# Nanobody mutations against a bacterial cupin type-2 domain-containing protein

Target, a bacterial cupin type-2 domain-containing protein: MATALLCAGAGCARDSVLERASLGTHAVAGGKAVTRVEVQRLTLPPGFKAGPHTHPGPVVCYVTEGRILFQVKGQPARYYTAGQTIFEPASTPIERFDNDSSSAPATFIATYLLGDQDTELLHRLQ

Starting nanobody, numbered sequentially: QVQLVESGGGLVQPGRSLRLSCAASGYIYDDDFLAWYRQAPGKQRELVASISNDDLTYYADSVKGRFTISRDNGKNTVYLQMNSLKPEDTAVYYCNVIFLGYWGQGTQVTVSS

Computed backbone of the complex, before any changes:
């Protein structure tokens, strides 16, 4: 709920207000028994291509710098830039997770939701 | 399991050179992006250099012209040649196979007079 603008004295000014902005809500199909959360900051060099892969649990990526070309297999690719989140569903083929810039790195915070039996963060599909 | 072992760090005077090596076991460097990162005390880990599977290179502005990344797939090893070292280059240096997310223990480079 947005906080109303506060007015004081001779003028009306907005100094400090708690603001909430949703960056997305994502269903975890079938659920996931999460026993640990791993958080990493990753910087991808220009031209990086992840190639097709899956994750054993859901991953939420928050882009802090540059842009990421993200594509779930069978869906259109989309660019994500600083301030946006990417959701990678568990056990879902990811076709692209790329930094296609020729000159600039891209940085994001990846949050991995993992269970006790998850020993790797991703699996290649080659 | 994949293991990455960095070596070649040390204490050197400004202006000198070091060559870092990163050897992998349980993994073959043939079609992946290979990178060197560094982390100075109290700072976040930063990308220093990368080399693509087509041998295209990237260098951070702070090291461009002084550092050279290369790889020898026959030895399953990636290198970082560091010339004209400065005190600002002091850090733990890590190699990384970006796609797989594996990190070694790093090798300390200290540049001081």
């Amino acid at each position: 709920m947005a906080t109303a603008l506060l007015c004081a004295g001779a003028g009306c000014a907005r100094d400090s207000v708690l603001e909430r902005a949703s960056l997305g809500t994502h269903a975890v199909a079938g659920g996931k028994a999460v026993t640990r959360v791993e958080v990493q900051r990753l910087t991808l060099p220009p031209g990086f291509k992840a190639g097709p892969h899956t994750h054993p649990g859901p991953v939420v990526c928050y882009v802090t710098e540059g842009r990421i070309l993200f594509q779930v297999k069978g869906q259109p690719a989309r660019y994500y830039t600083a301030g946006q989140t990417i959701f990678e569903p568990a056990s879902t083929p990811i076709e692209r997770f790329d930094n296609d810039s020729s000159s600039a790195p891209a940085t994001f915070i990846a949050t991995y939701l993992l269970g006790d039996q998850d020993t790797e963060l991703l699996h290649r599909l080659q | 399991q994949v293991q990455l072992v960095e070596s070649g760090g040390g204490l050197v005077q400004p202006g000198r050179s070091l060559r870092l090596s990163c050897a992998a076991s349980g993994y073959i460097y043939d079609d992946d992006f290979l990178a060197w990162y560094r982390q100075a005390p109290g700072k976040q880990r930063e990308l220093v250099a990368s080399i693509s599977n087509d041998d295209l290179t990237y260098y951070a502005d702070s090291v461009k012209g002084r550092f050279t990344i290369s790889r020898d797939n026959g030895k399953n090893t990636v290198y970082l040649q560091m010339n004209s070292l400065k005190p600002e280059d002091t850090a733990v240096y890590y190699c990384n196979v970006i796609f797989l997310g594996y990190w070694g223990q790093g090798t300390q480079v200290t540049v001081s007079s």

Binding was never measured; all structures and outcomes here were computed predictions.

1. For F99→G in the binder's CDR3, the predicted effect on binding was strongly unfavorable relative to the starting design. The phenylalanine had packed against target F48, A50, H53, L122 and R124. With glycine, the binder could not be placed reliably, suggesting that the ring anchored it on this largely hydrophobic patch.

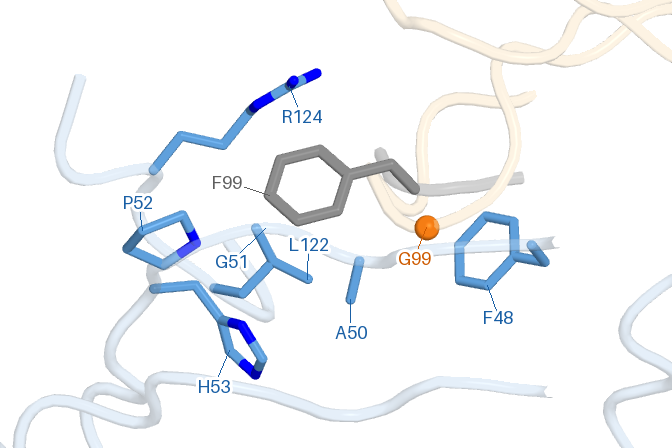
F99→G near target F48, A50, H53, L122 and R124, with the old side chain gray, the new residue orange and target residues blue. Here and below, any dashes link polar atoms that lie close in one sampled model; a bond that most other predictions lack is treated as absent in the text.

2. Y29→R was tried in CDR1; modelled binding rose, and the mutation was kept. Tyrosine had made no consistent contact, whereas arginine lay against target R124. Both are positively charged, but the flat ends of arginines can stack, and this packing may have outweighed the repulsion.

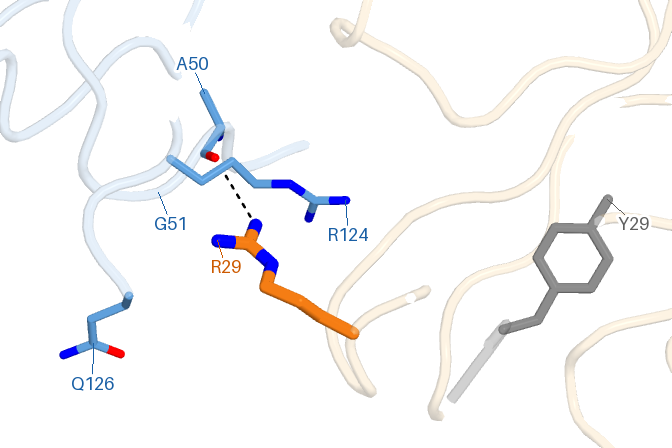
Y29→R near target A50, G51, R124 and Q126, with the old binder overlaid on the new pose.

3. In the model, S50→R in CDR2 made the binder far less sticky than the best design so far. The small serine had sat against target P45, and with arginine no reliable binding arrangement emerged. There was probably too little room beside the proline for a long, charged side chain.

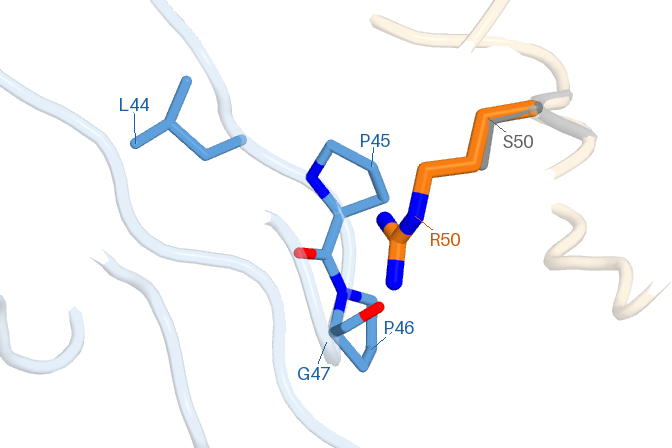
S50→R overlaid on the earlier pose, beside target L44, P45, P46 and G47.

4. For G101→M in CDR3, predicted binding was lower. Glycine had no regular partner, and methionine only grazed target Q40, while binder Y37 lost its hydrogen bond to the backbone of target T43. The added bulk may have disturbed that framework contact while offering little in return.

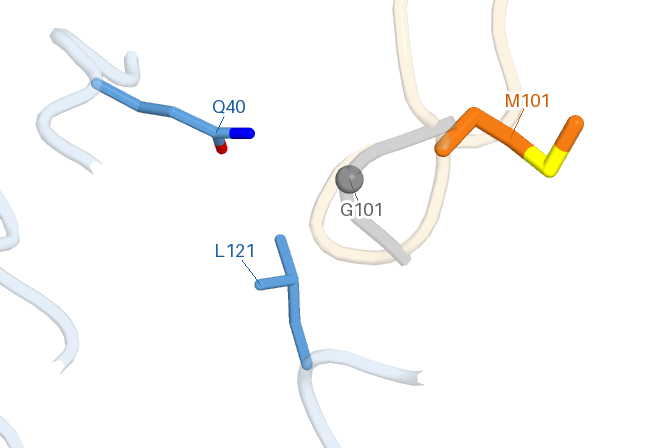
G101→M with target Q40 and L121.

5. The CDR2 mutant Y58→S, set against the best design so far, was predicted to be a much weaker binder. Tyrosine had covered target P45, P46 and P105; serine merely brushed the first two, and the hydrogen bond from binder Y37 was again lost. Aromatic rings pack well on prolines, which likely explained the preference.

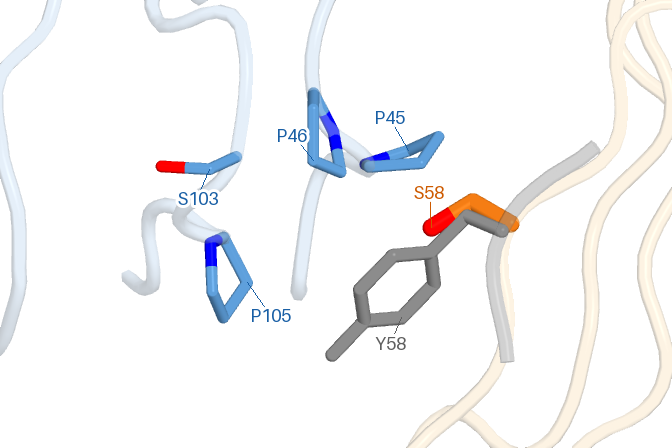
Y58→S with target P45, P46, S103 and P105.

6. Modelling placed L100→N in CDR3 below the best design so far. Leucine had rested on target R124, but asparagine held no lasting contact, and binder Y58 came away from target P45. A small polar amide seemed a poor substitute for leucine's nonpolar surface.

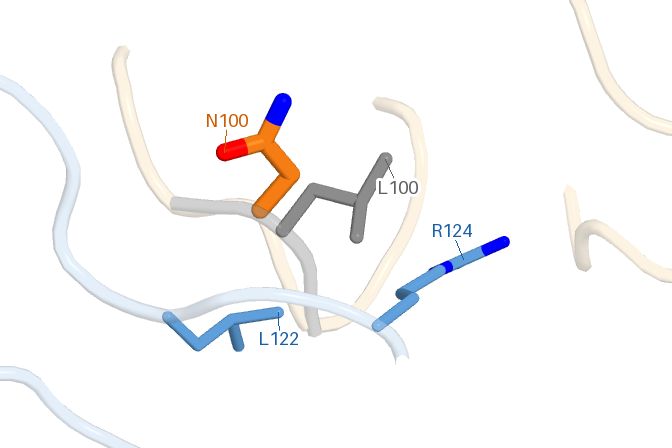
L100→N with target L122 and R124.

7. The computed effect of L100→D on binding was unfavorable. Aspartate gave up leucine's packing on target R124 and only skimmed target L122. Despite the opposite charges, it formed no salt bridge with that arginine, suggesting that packing mattered more than charge at this position.

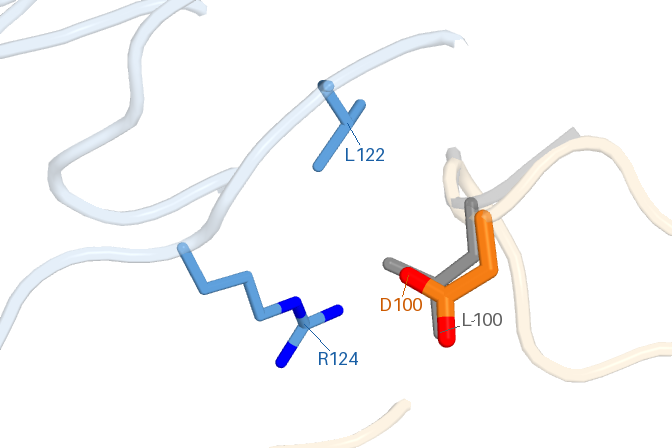
L100→D with target L122 and R124.

8. R29→S was tried in CDR1; binding dropped, according to the model. Serine lost the arginine's contact with target R124, and binder L100 stopped packing there too. Removing the like-charge pairing thus brought no net benefit, consistent with the arginine's packing being worth its electrostatic cost.

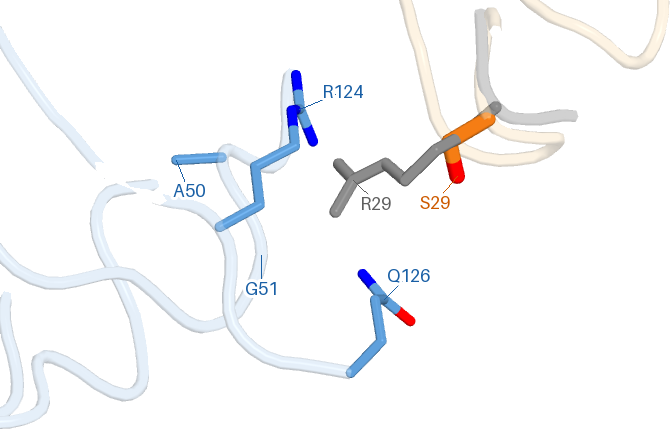
R29→S with target A50, G51, R124 and Q126.

9. I98→V in CDR3 made the binder stickier in the prediction and was carried forward. Valine kept isoleucine's contacts with target P45 and F48 and added target L44, although binder Y58 lost its packing on target P45. Being one carbon smaller may have let the side chain settle more snugly on this nonpolar surface.

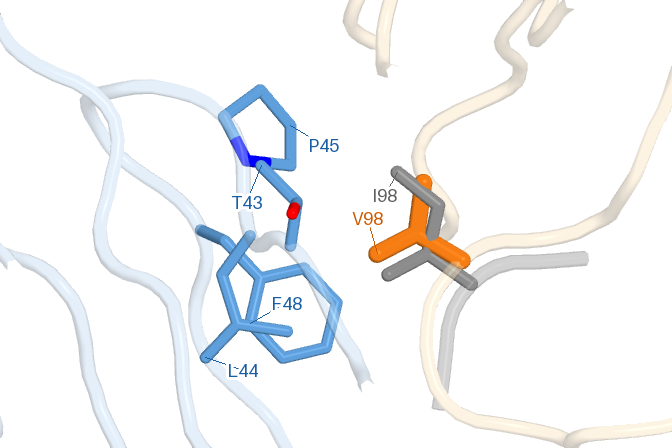
I98→V with target T43, L44, P45 and F48.

10. For L100→W, modelled binding was higher, and this mutant became the best design so far. Where leucine had packed only on target R124, tryptophan spanned target H53, L122 and R124. Its broad ring system probably helped by burying more surface and offering an aromatic face to the arginine.

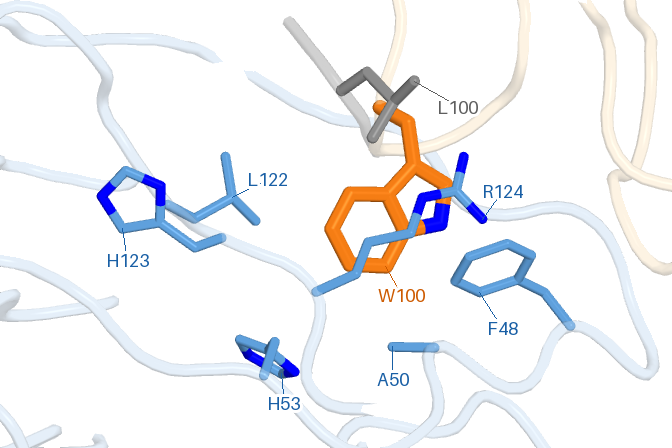
L100→W with target H53, L122, H123 and R124.

11. The V98→I + F99→L + W100→Y mutant was predicted to bind far more weakly than the best design so far. Isoleucine still met target P45 and F48. Leucine kept target F48 and A50 but lost H53, F97 and L122. Tyrosine lost target H53, retained L122 and R124, and hydrogen-bonded to the latter. Reduced CDR3 packing was a plausible cause, though the mutations' separate shares were unknown.

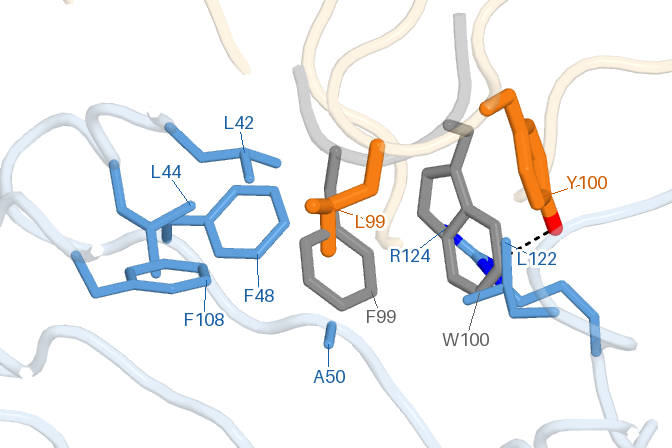
F99→L + W100→Y with target F48, A50, L122 and R124.

12. The prediction put V98→F far below the best design so far. Phenylalanine contacted target R124 in place of P45 and F48. Binder F99 also lost target A50 and F97, and binder W100 lost target R124. The ring was apparently too large for valine's site and unsettled its CDR3 neighbors.

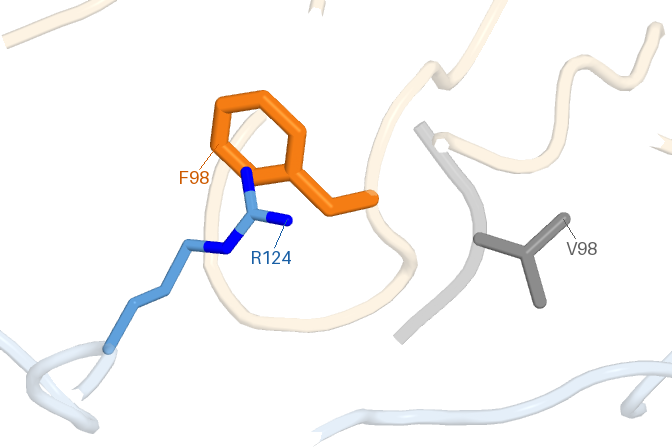
V98→F near target R124, with the old binder overlaid on the new pose.

13. The modelled effect of F33→V + S52→K + Y102→N, one mutation in each CDR, was favorable, and all three were kept. Valine retained target F48 but gave up phenylalanine's contacts with target P45 and G47. Binder position 52 had no stable contact before or after, and asparagine lost tyrosine's faint touch on target E120. These contacts did not explain the gain, and no mutation was tested alone.

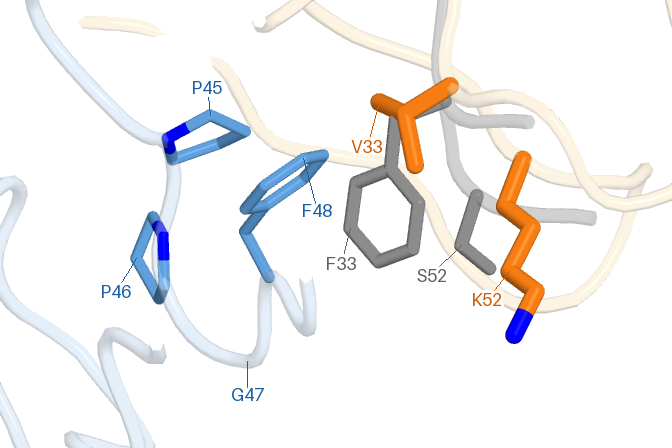
F33→V + S52→K with target P45, P46, G47 and F48.

14. F99→S was tried; predicted binding fell sharply. Phenylalanine had packed against target F48, A50, H53, F97 and L122, whereas serine only grazed target L42, L44 and F48. The binder shifted, and its R29 packing and D32 salt bridge with target R124 disappeared. Binder V33 gained target P45 and G47, and binder K52 hydrogen-bonded to that glycine's backbone, but these additions apparently could not replace the ring.

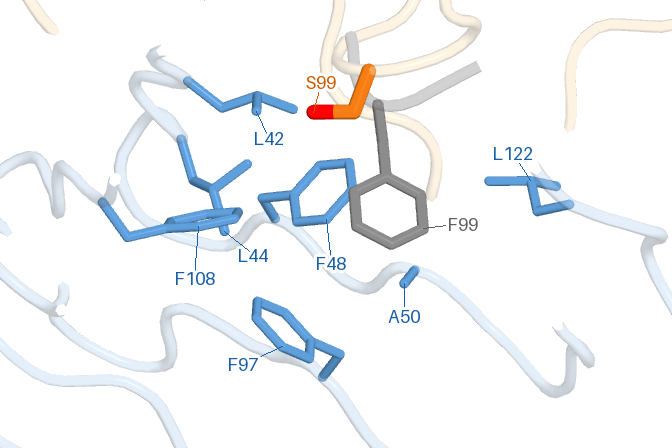
F99→S with target L42, L44, F48, A50, F97 and L122.

15. F99→G, now made in the best design so far, left the modelled binder far less sticky. The ring's packing dwindled to light contact with target F48 and L122, and binder W100 lost target H53. Binder V33 gained target P45, while binder K52 approached the similarly charged target K49. The intervening improvements had evidently not made the phenylalanine dispensable.

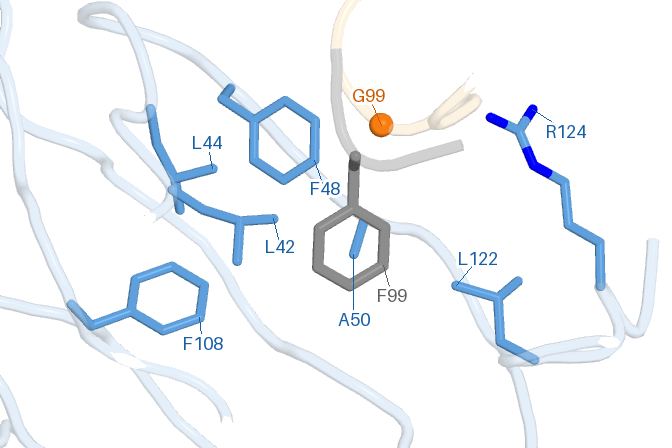
F99→G with target L42, L44, F48, A50 and L122.

16. For R29→W + D32→Y + W100→L, computed binding was much lower. In CDR1, tryptophan lost the arginine's packing on target R124, and tyrosine replaced aspartate's salt bridge to that residue with a glancing contact. In CDR3, leucine kept target L122 and R124 but lost H53. Binder D31 formed a new salt bridge to target R124, apparently too little to compensate. No single mutation could be assigned the whole loss.

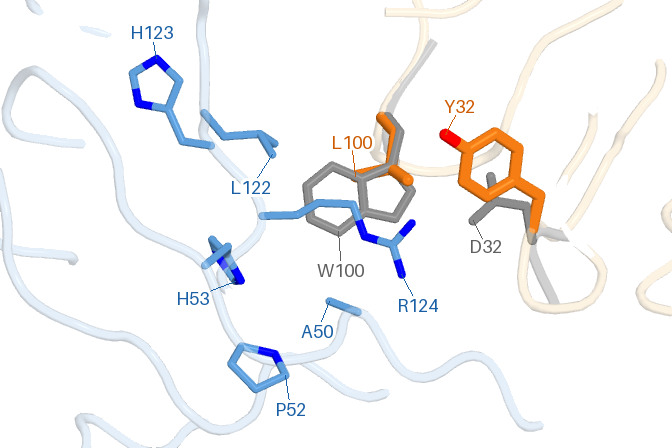
D32→Y + W100→L with target A50, P52, H53, L122 and R124.

The best design overall carried Y29→R + F33→V + S52→K + I98→V + L100→W + Y102→N. It was predicted to bind far better than the starting nanobody, with a confidently modelled interface.

Final sequence: QVQLVESGGGLVQPGRSLRLSCAASGYIRDDDVLAWYRQAPGKQRELVASIKNDDLTYYADSVKGRFTISRDNGKNTVYLQMNSLKPEDTAVYYCNVVFWGNWGQGTQVTVSS

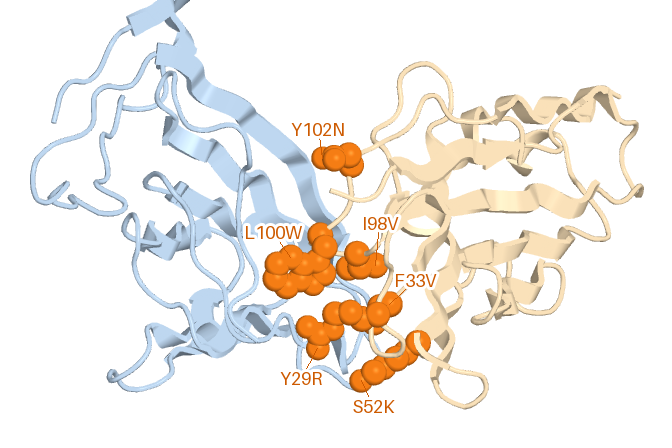
The final complex, with the target pale blue, the binder pale orange and side chains differing from the start as orange spheres.

Against this target, the predictions favored a hydrophobic run in the binder's CDR3: compact valine at 98 against target P45 and F48, phenylalanine at 99 across target F48, A50, H53, F97 and L122, and tryptophan at 100 over target H53, L122 and R124. In CDR1 they favored arginine at 29 beside target R124, with binder D32 supplying a salt bridge, although D32 was never changed alone. In CDR2, a small residue at 50 and an aromatic ring at 58 suited the target's prolines. The binder's framework residues Y37, Q44, R45 and L47, never mutated, supplied further contacts along target R41, T43, P45 and P105.

The predictions disfavored removing the ring at binder position 58 or 99, placing a bulky residue at 50, 98 or 101, shortening R29 to serine, and putting a small polar or acidic side chain at 100, even with a target arginine nearby.